# Substitutions in a minibinder against a bacterial zinc ribbon protein

The surface covered on this bacterial TFIIB-type zinc ribbon-containing protein combines an exposed strand edge near the N-terminus, a largely hydrophobic helical face, and nearby loops. The 77-residue minibinder lays a strand along that edge and sets two helices against the neighbouring surface. All structures and binding effects here are computed rather than measured, so they may be mistaken.

Target sequence: MNNELTIEISIPTDDEGYVLLQCEHCGTFFKTTPSDLKDDGILHVFCPSCGLTSDNYITDDVLELAMKKIKNTENDMVYDVLKGIERHNKSGVLTFKAGKRPKHESEDPIRSGIDAMEICTFLCCKRTAKIKPLLKMTGAYCPFCGVKNYEIE

Starting binder: QEEEDEDDDDDNGEFKLKFKFGKELQEIIKLIKKLAKDGDIKKAIEFLFKFIKFFRKEFYIYMKFKFKFKKKKKKKQ

Co-folded model of the target and the binder:
Amino acid sequence: MNNELTIEISIPTDDEGYVLLQCEHCGTFFKTTPSDLKDDGILHVFCPSCGLTSDNYITDDVLELAMKKIKNTENDMVYDVLKGIERHNKSGVLTFKAGKRPKHESEDPIRSGIDAMEICTFLCCKRTAKIKPLLKMTGAYCPFCGVKNYEIE
Amino acid sequence: QEEEDEDDDDDNGEFKLKFKFGKELQEIIKLIKKLAKDGDIKKAIEFLFKFIKFFRKEFYIYMKFKFKFKKKKKKKQ
């Protein structure tokens, strides 16, 4: 019924339910909850360090896993098609060979690591995020409002 | 360790990214198979690799705009 190809990547939360994000502008790591990331009322996510918004907060290890998954999927599709062609064209002079099925690269799951971030409640919106303690002490932009907060719970 | 004790089939403790490539895949694979059956094996292989490049590009676009934040739902434009 469903003839779609699906590639799925699971990004774990930590023990408190927070998922790791990385600002593409300054490289700062911070965490939010999946529910906030799915919340229709949140129009942008802002880096708590530089205050800029971006379209992508995927960490490097998530991107690496994604690249392995697409490569393994592509290799399987190419092999299956080429092998089928080779089987049906066995009568004469073959101009190609499908070769062996490429081995999959390991698609090890992303694991949540230990971090030194603290849960912070931002006074502007009462939402929470995890940021590094030094950033909390010196003031941080709310990831959801983009307003710099100097008093953070 | 990596095992939870629940069988709810929920995404507890995870944020999932799903990339779907839909009906165009079926049509393109059918075309490639027809080309090969008709004896146009070179064209079939060329089309296969053009499709793989297109498929990879679509995946990179999805990954780049993963955190699409909804402002409105415009499906019919």

Substitutions always refer to the binder. Each candidate is built on, and compared with, the working design, meaning the best one so far.

## F19L and M63F

Together, F19L and M63F are predicted to destabilize the complex severely. In the working design, Phe19 pairs its backbone with target Ile7 and packs against it, while Met63 lies on target Ile9 and Ala66. The candidate finds no reliable binding position, so neither substitution can be singled out.

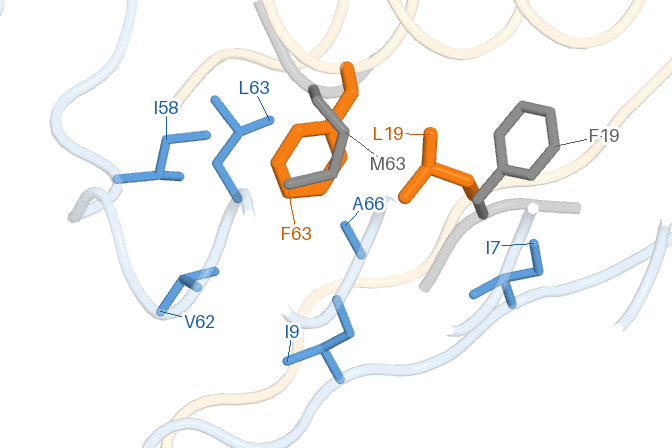
M63F and F19L near target Ile7, Ile9 and Ala66, with old side chains gray, new ones orange and target residues blue. Here and below, any dashes link polar atoms that lie close in one sampled model; the description keeps to bonds found in a majority of the models.

## L17H and L48I

Predicted binding is weaker with L17H and L48I. His17 keeps the backbone hydrogen bond to target Ile9 but gives up leucine's packing on Ile11, plausibly because a polar ring suits that greasy spot poorly. Ile48 still reaches target Val78 and Val81 but loses Leu82.

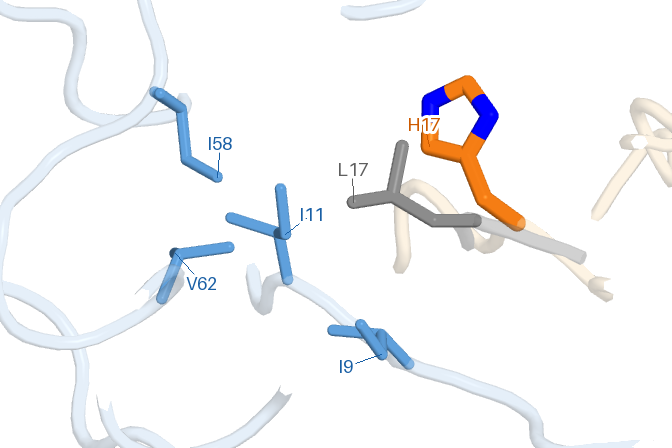
L17H beside target Ile9 and Ile11.

## F49M and M63V

The candidate with F49M and M63V comes out behind in the prediction. Met49 takes over phenylalanine's contact with target Val78. Val63 only brushes target Ile58, whereas methionine reaches Ile9 and Ala66, so the shorter side chain is the likelier problem.

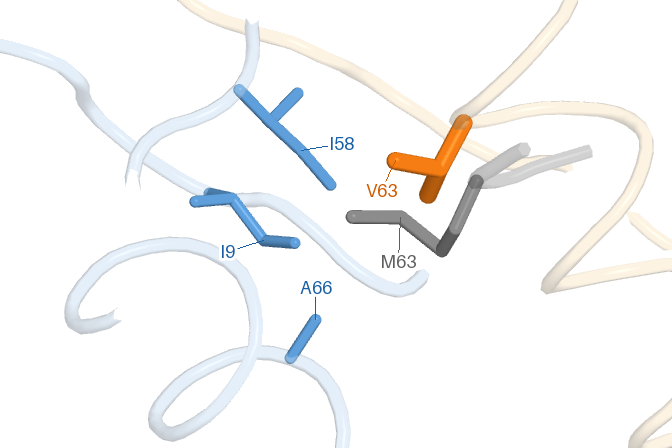
M63V with target Ile9, Ile58 and Ala66.

## F19W and Y60R

F19W with Y60R leaves predicted binding essentially unchanged. Tryptophan preserves both the backbone pairing and the packing with target Ile7. Tyr60 has no consistent partner here, and arginine merely grazes target Met67. The starting binder remains the working design.

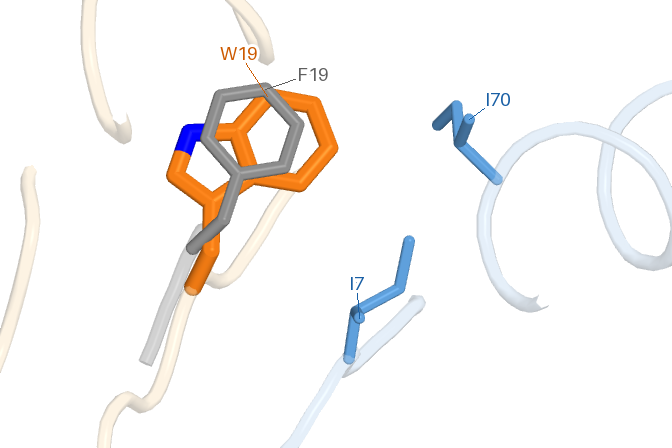
F19W next to target Ile7 and Ile70.

## F15W and K68G

F15W and K68G are predicted to stabilize the complex. Trp15, on the binder's strand, keeps phenylalanine's contacts with target Ile11, Pro34 and Leu37, and trades Lys38 for Val19. The larger ring may fill this hydrophobic patch more fully. Gly68 replaces an unengaged lysine and sits lightly against target Asp55 and Asn56, so it could contribute too. Both enter the working design.

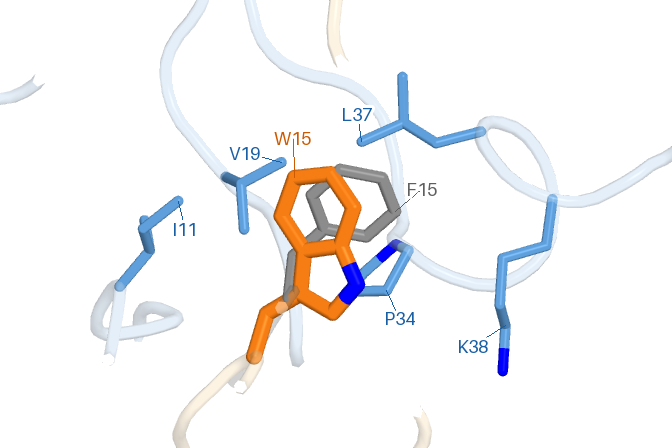
F15W among target Ile11, Val19, Pro34, Leu37 and Lys38.

## R56N and M63V

With R56N and M63V, predicted binding is far weaker, and no dependable arrangement of the complex emerges. Arg56 normally forms a salt bridge with target Glu74, which short, neutral asparagine cannot reproduce. Valine again removes the methionine that reaches target Ile9. The two losses may compound.

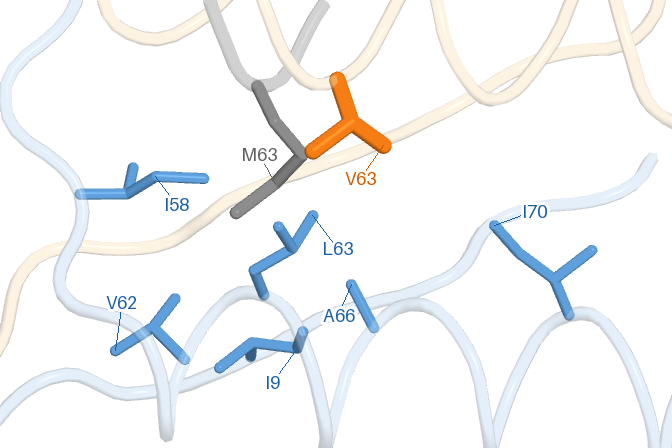
M63V near target Ile9, Val62 and Ala66.

## E14M, F19P, L25A and I52Y

Combining E14M, F19P, L25A and I52Y puts the candidate behind in the prediction, and the binder shifts. Met14 packs more closely along target Ser10 to Pro12 than glutamate does. However, proline has no backbone NH, and position 19 loses its pairing with target Ile7. Ala25 lets go of target Glu4 and Leu5, while Tyr52 keeps Glu74 but loses Met77 and Val78.

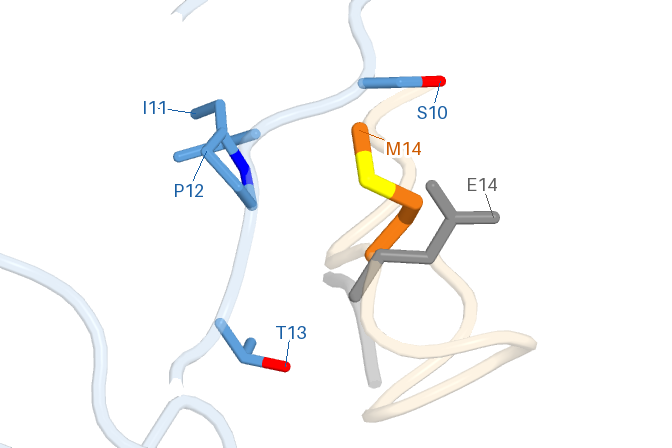
E14M along target Ser10, Ile11, Pro12 and Thr13.

## I32D and K71M

I32D plus K71M is predicted to destabilize the complex greatly. Position 32, in the first helix, only skims target Val81 and Ile85 before and after, but aspartate brings a charge to that nonpolar surface. Met71 loses lysine's contact with target Asp40. Both are plausible costs, though the contacts alone hardly explain so large a drop.

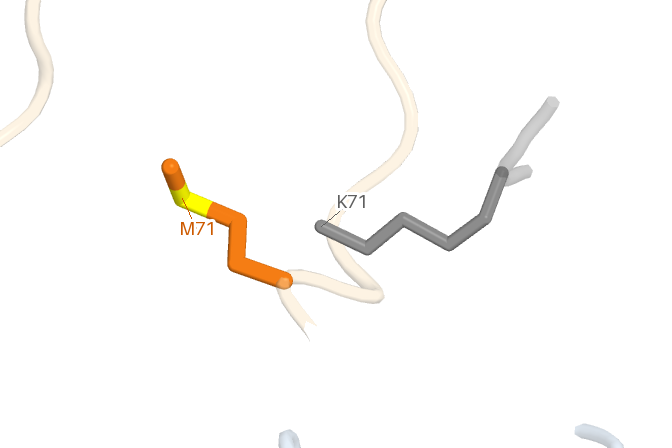
K71M, with the old binder laid onto the new pose and no target residue near enough to draw.

## G13D, F51V, K70R and K76L

Predicted binding weakens with G13D, F51V, K70R and K76L. Asp13 retains the hydrogen bonds to target Thr13, Arg70 gains one to the backbone of target Lys38, and position 76 stays clear of the interface. The most visible direct loss is in the second helix, where Val51 appears too short to replace phenylalanine against target Met77.

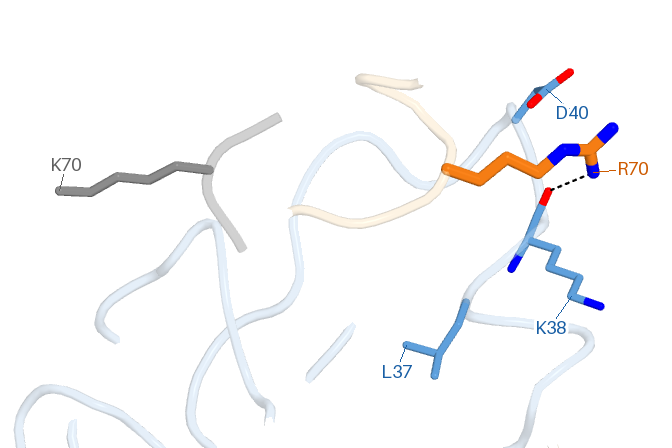
K70R near target Leu37, Lys38 and Asp40, with the old binder laid onto the new pose.

## K16Y and I41L

K16Y and I41L come out far behind in the prediction, with no trustworthy placement of the binder. Lys16 lies loosely along target Glu8 to Ser10, and Ile41 packs on target Ile85 and Phe96. Losing a positive charge near Glu8 might matter, but these contacts do not account for the size of the effect.

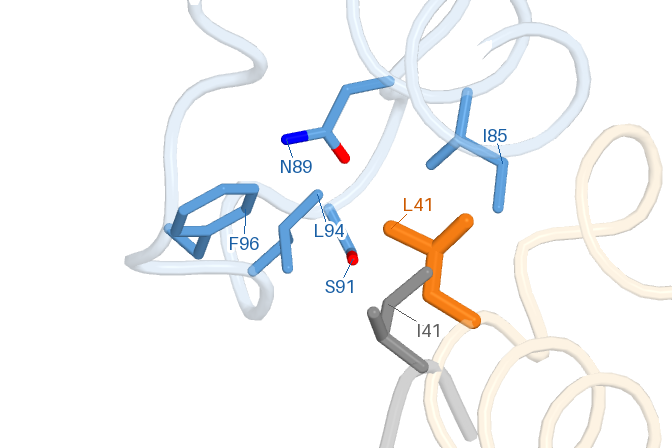
I41L near target Ile85, Leu94 and Phe96.

## D9E, A44F, F59Y and K71L

The set D9E, A44F, F59Y and K71L makes predicted binding much weaker and leaves the binding position unresolved. Phe59 sits among target Ile7, Ile9, Ala66 and Ile70, where a tyrosine hydroxyl could be costly to bury. A large ring replacing Ala44 might crowd target Ile85. The other substitutions alter Asp9, which forms a salt bridge with target Lys38, and Lys71, which touches target Asp40.

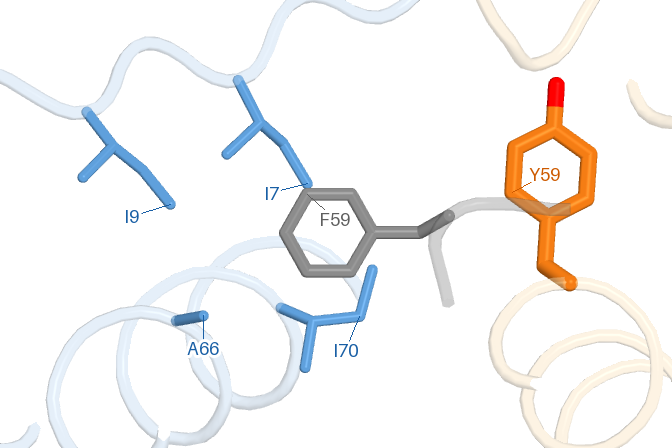
F59Y among target Ile7, Ile9, Ala66 and Ile70, with the variant laid onto the earlier design's pose.

## E14L and W15I

A large predicted destabilization follows E14L and W15I. Leu14 picks up packing on target Pro12. Ile15 keeps the backbone pairing and still touches target Val19 and Pro34, but no longer packs on Ile11 or Leu37. Both phenylalanine and tryptophan reach those residues, which suggests this patch calls for a broad ring.

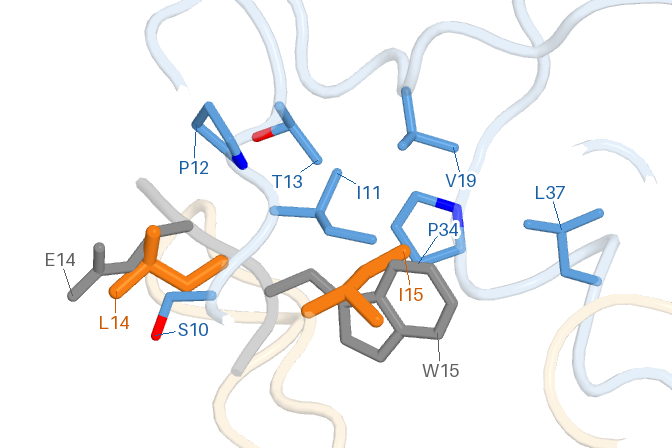
W15I and E14L with target Ile11, Pro12, Val19, Pro34 and Leu37.

## F55H and R56K

F55H and R56K are predicted to weaken binding sharply, and the binder moves. Phe55 spans target Leu5, Ile7, Ile70, Thr73 and Glu74, whereas the smaller, more polar histidine holds no lasting contact. Lys56 keeps the positive charge yet loses the salt bridge to target Glu74, possibly as a consequence of the movement.

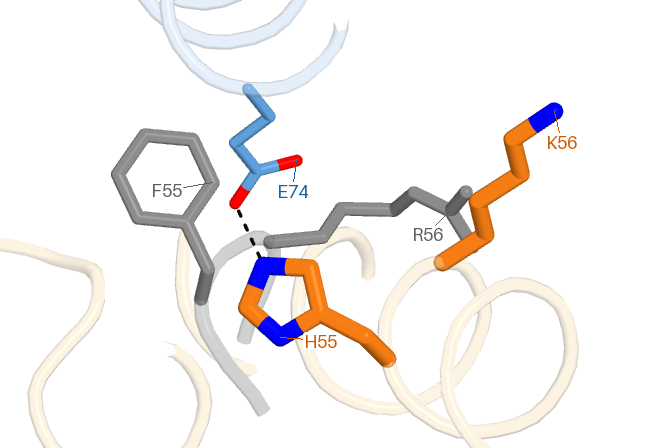
F55H and R56K near target Glu74, with the old binder laid onto the new pose.

## F19W and Y60L

Predicted binding is stronger with F19W and Y60L. Trp19 maintains the pairing and packing with target Ile7, and Leu60 rests on target Met67, as tyrosine does in the working design. Nearby, binder Leu17 gains packing on target Ile9, and Arg56 on target Ile70.

The earlier pairing of F19W with arginine at 60 makes no predicted difference, hinting that leucine better suits this hydrophobic spot. The backgrounds differ, though, so that remains an inference. Both substitutions are carried forward.

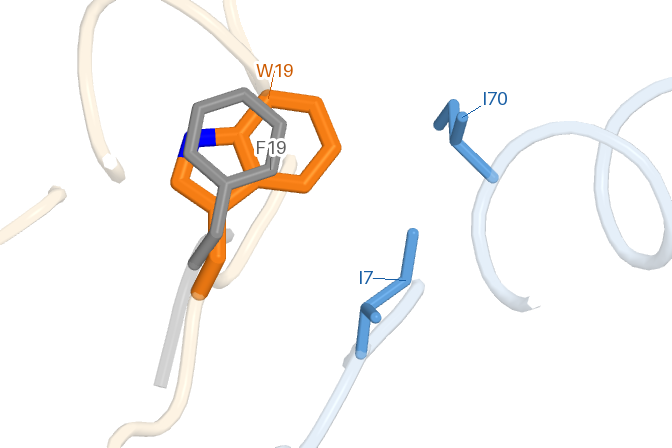
F19W against target Ile7, with Ile70 nearby.

## F21I, A36V, K64R and F67L

The candidate carrying F21I, A36V, K64R and F67L comes out ahead in the prediction. Ile21 adds side-chain packing to its backbone bond with target Leu5. Val36 extends alanine's contact with target Ile85 to Gly84, and Arg64 reaches target Ile58 as well as Asn56. Leu67 keeps target Ile11, Leu21 and Ile58 while giving up Tyr57 and Val62. Small gains in fit may add up here, and all four join the working design.

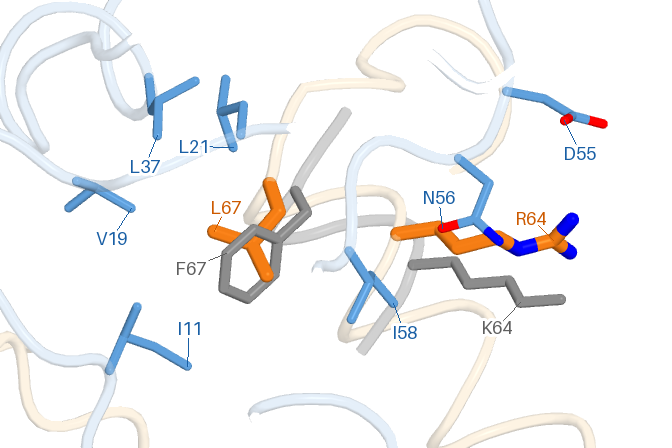
F67L and K64R near target Ile11, Leu21, Asn56 and Ile58.

## I41A and K72L

I41A and K72L make little difference to predicted binding. Alanine still packs on target Ile85, and position 72 has no regular target partner with either side chain. Isoleucine's bulk at 41 seems dispensable in this setting, but the working design stays as it is.

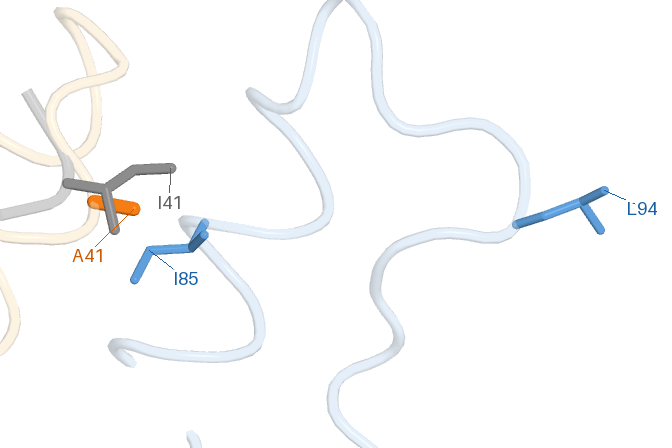
I41A beside target Ile85 and Leu94.

## E14Y and I45L

E14Y with I45L finishes about level in the prediction. Tyr14 loses glutamate's hydrogen bond to target Ser10, but adds packing on Pro12 and Pro109 and a hydrogen bond to the backbone of Ile110. Leu45 touches target Ile85 just as isoleucine does. The extra contacts bring no evident net benefit, and neither substitution is kept.

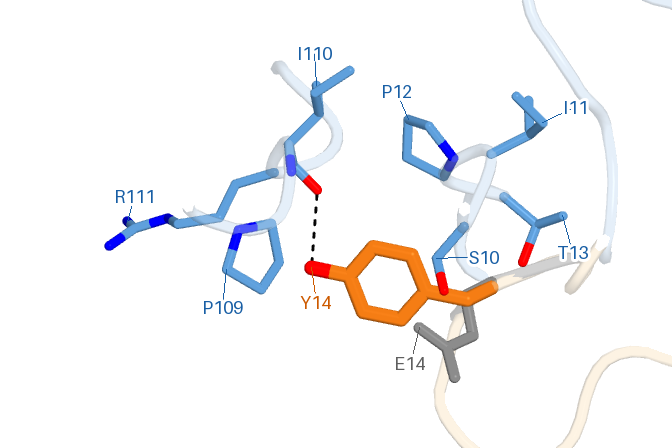
E14Y with target Ser10, Pro12, Pro109 and Ile110.

## D8G, D10R, F59W and K70S

Together, D8G, D10R, F59W and K70S are predicted to destabilize the complex markedly. Positions 8 and 10 lose faint contacts with target Lys38 and Pro34, respectively. Ser70 loses lysine's hydrogen bond to the target Leu37 backbone and its packing on Leu43.

Trp59 adds packing on target Ile9 and a hydrogen bond to the Ala66 backbone, but neighbouring binder Leu60 comes away from target Met67 and Ile70. The bigger ring may displace its neighbour, although nothing isolates that effect.

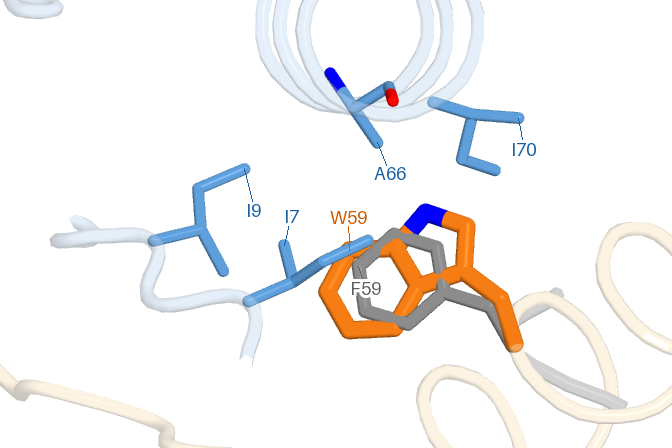
F59W among target Ile7, Ile9, Ala66 and Ile70.

## What this target wants from a binder

The best design overall carries F15W, F19W, F21I, A36V, Y60L, K64R, F67L and K68G. Its predicted binding is far stronger than that of the starting binder, and its interface is modelled with confidence.

Final binder: QEEEDEDDDDDNGEWKLKWKIGKELQEIIKLIKKLVKDGDIKKAIEFLFKFIKFFRKEFLIYMRFKLGFKKKKKKKQ

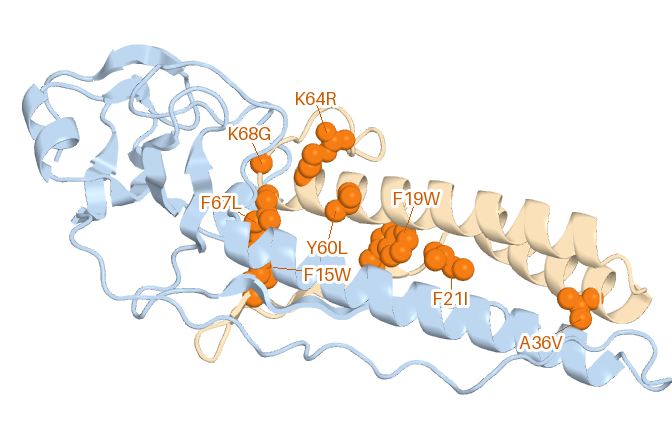
The final complex, with the target pale blue, the binder pale orange and the substituted side chains as orange spheres.

The predictions favor an unbroken binder strand, with positions 13, 15, 17, 19 and 21 pairing with target Thr13, Ile11, Ile9, Ile7 and Leu5. The preferred side chains are a large aromatic at 15, leucine at 17, an aromatic at 19 and a hydrophobic residue at 21.

In the second helix, they favor phenylalanine at 51, 55 and 59 and methionine at 63, covering the target's nonpolar face from Leu5 and Ile9 across to Met77. Leucines at 48, 60 and 67 extend that packing. Arg56 opposite target Glu74 and Lys70 beside the target Leu37 backbone supply polar contacts.

Since substitutions always come in groups, the cautions are tentative. The predictions argue against proline in the paired strand, smaller side chains at 15, 51 or 63, polar or charged ones at 17, 32 or 55, and enlarging the ring at 59. Added contacts alone are a poor guide, and the favored designs refine hydrophobic fit while keeping the strand pairing intact.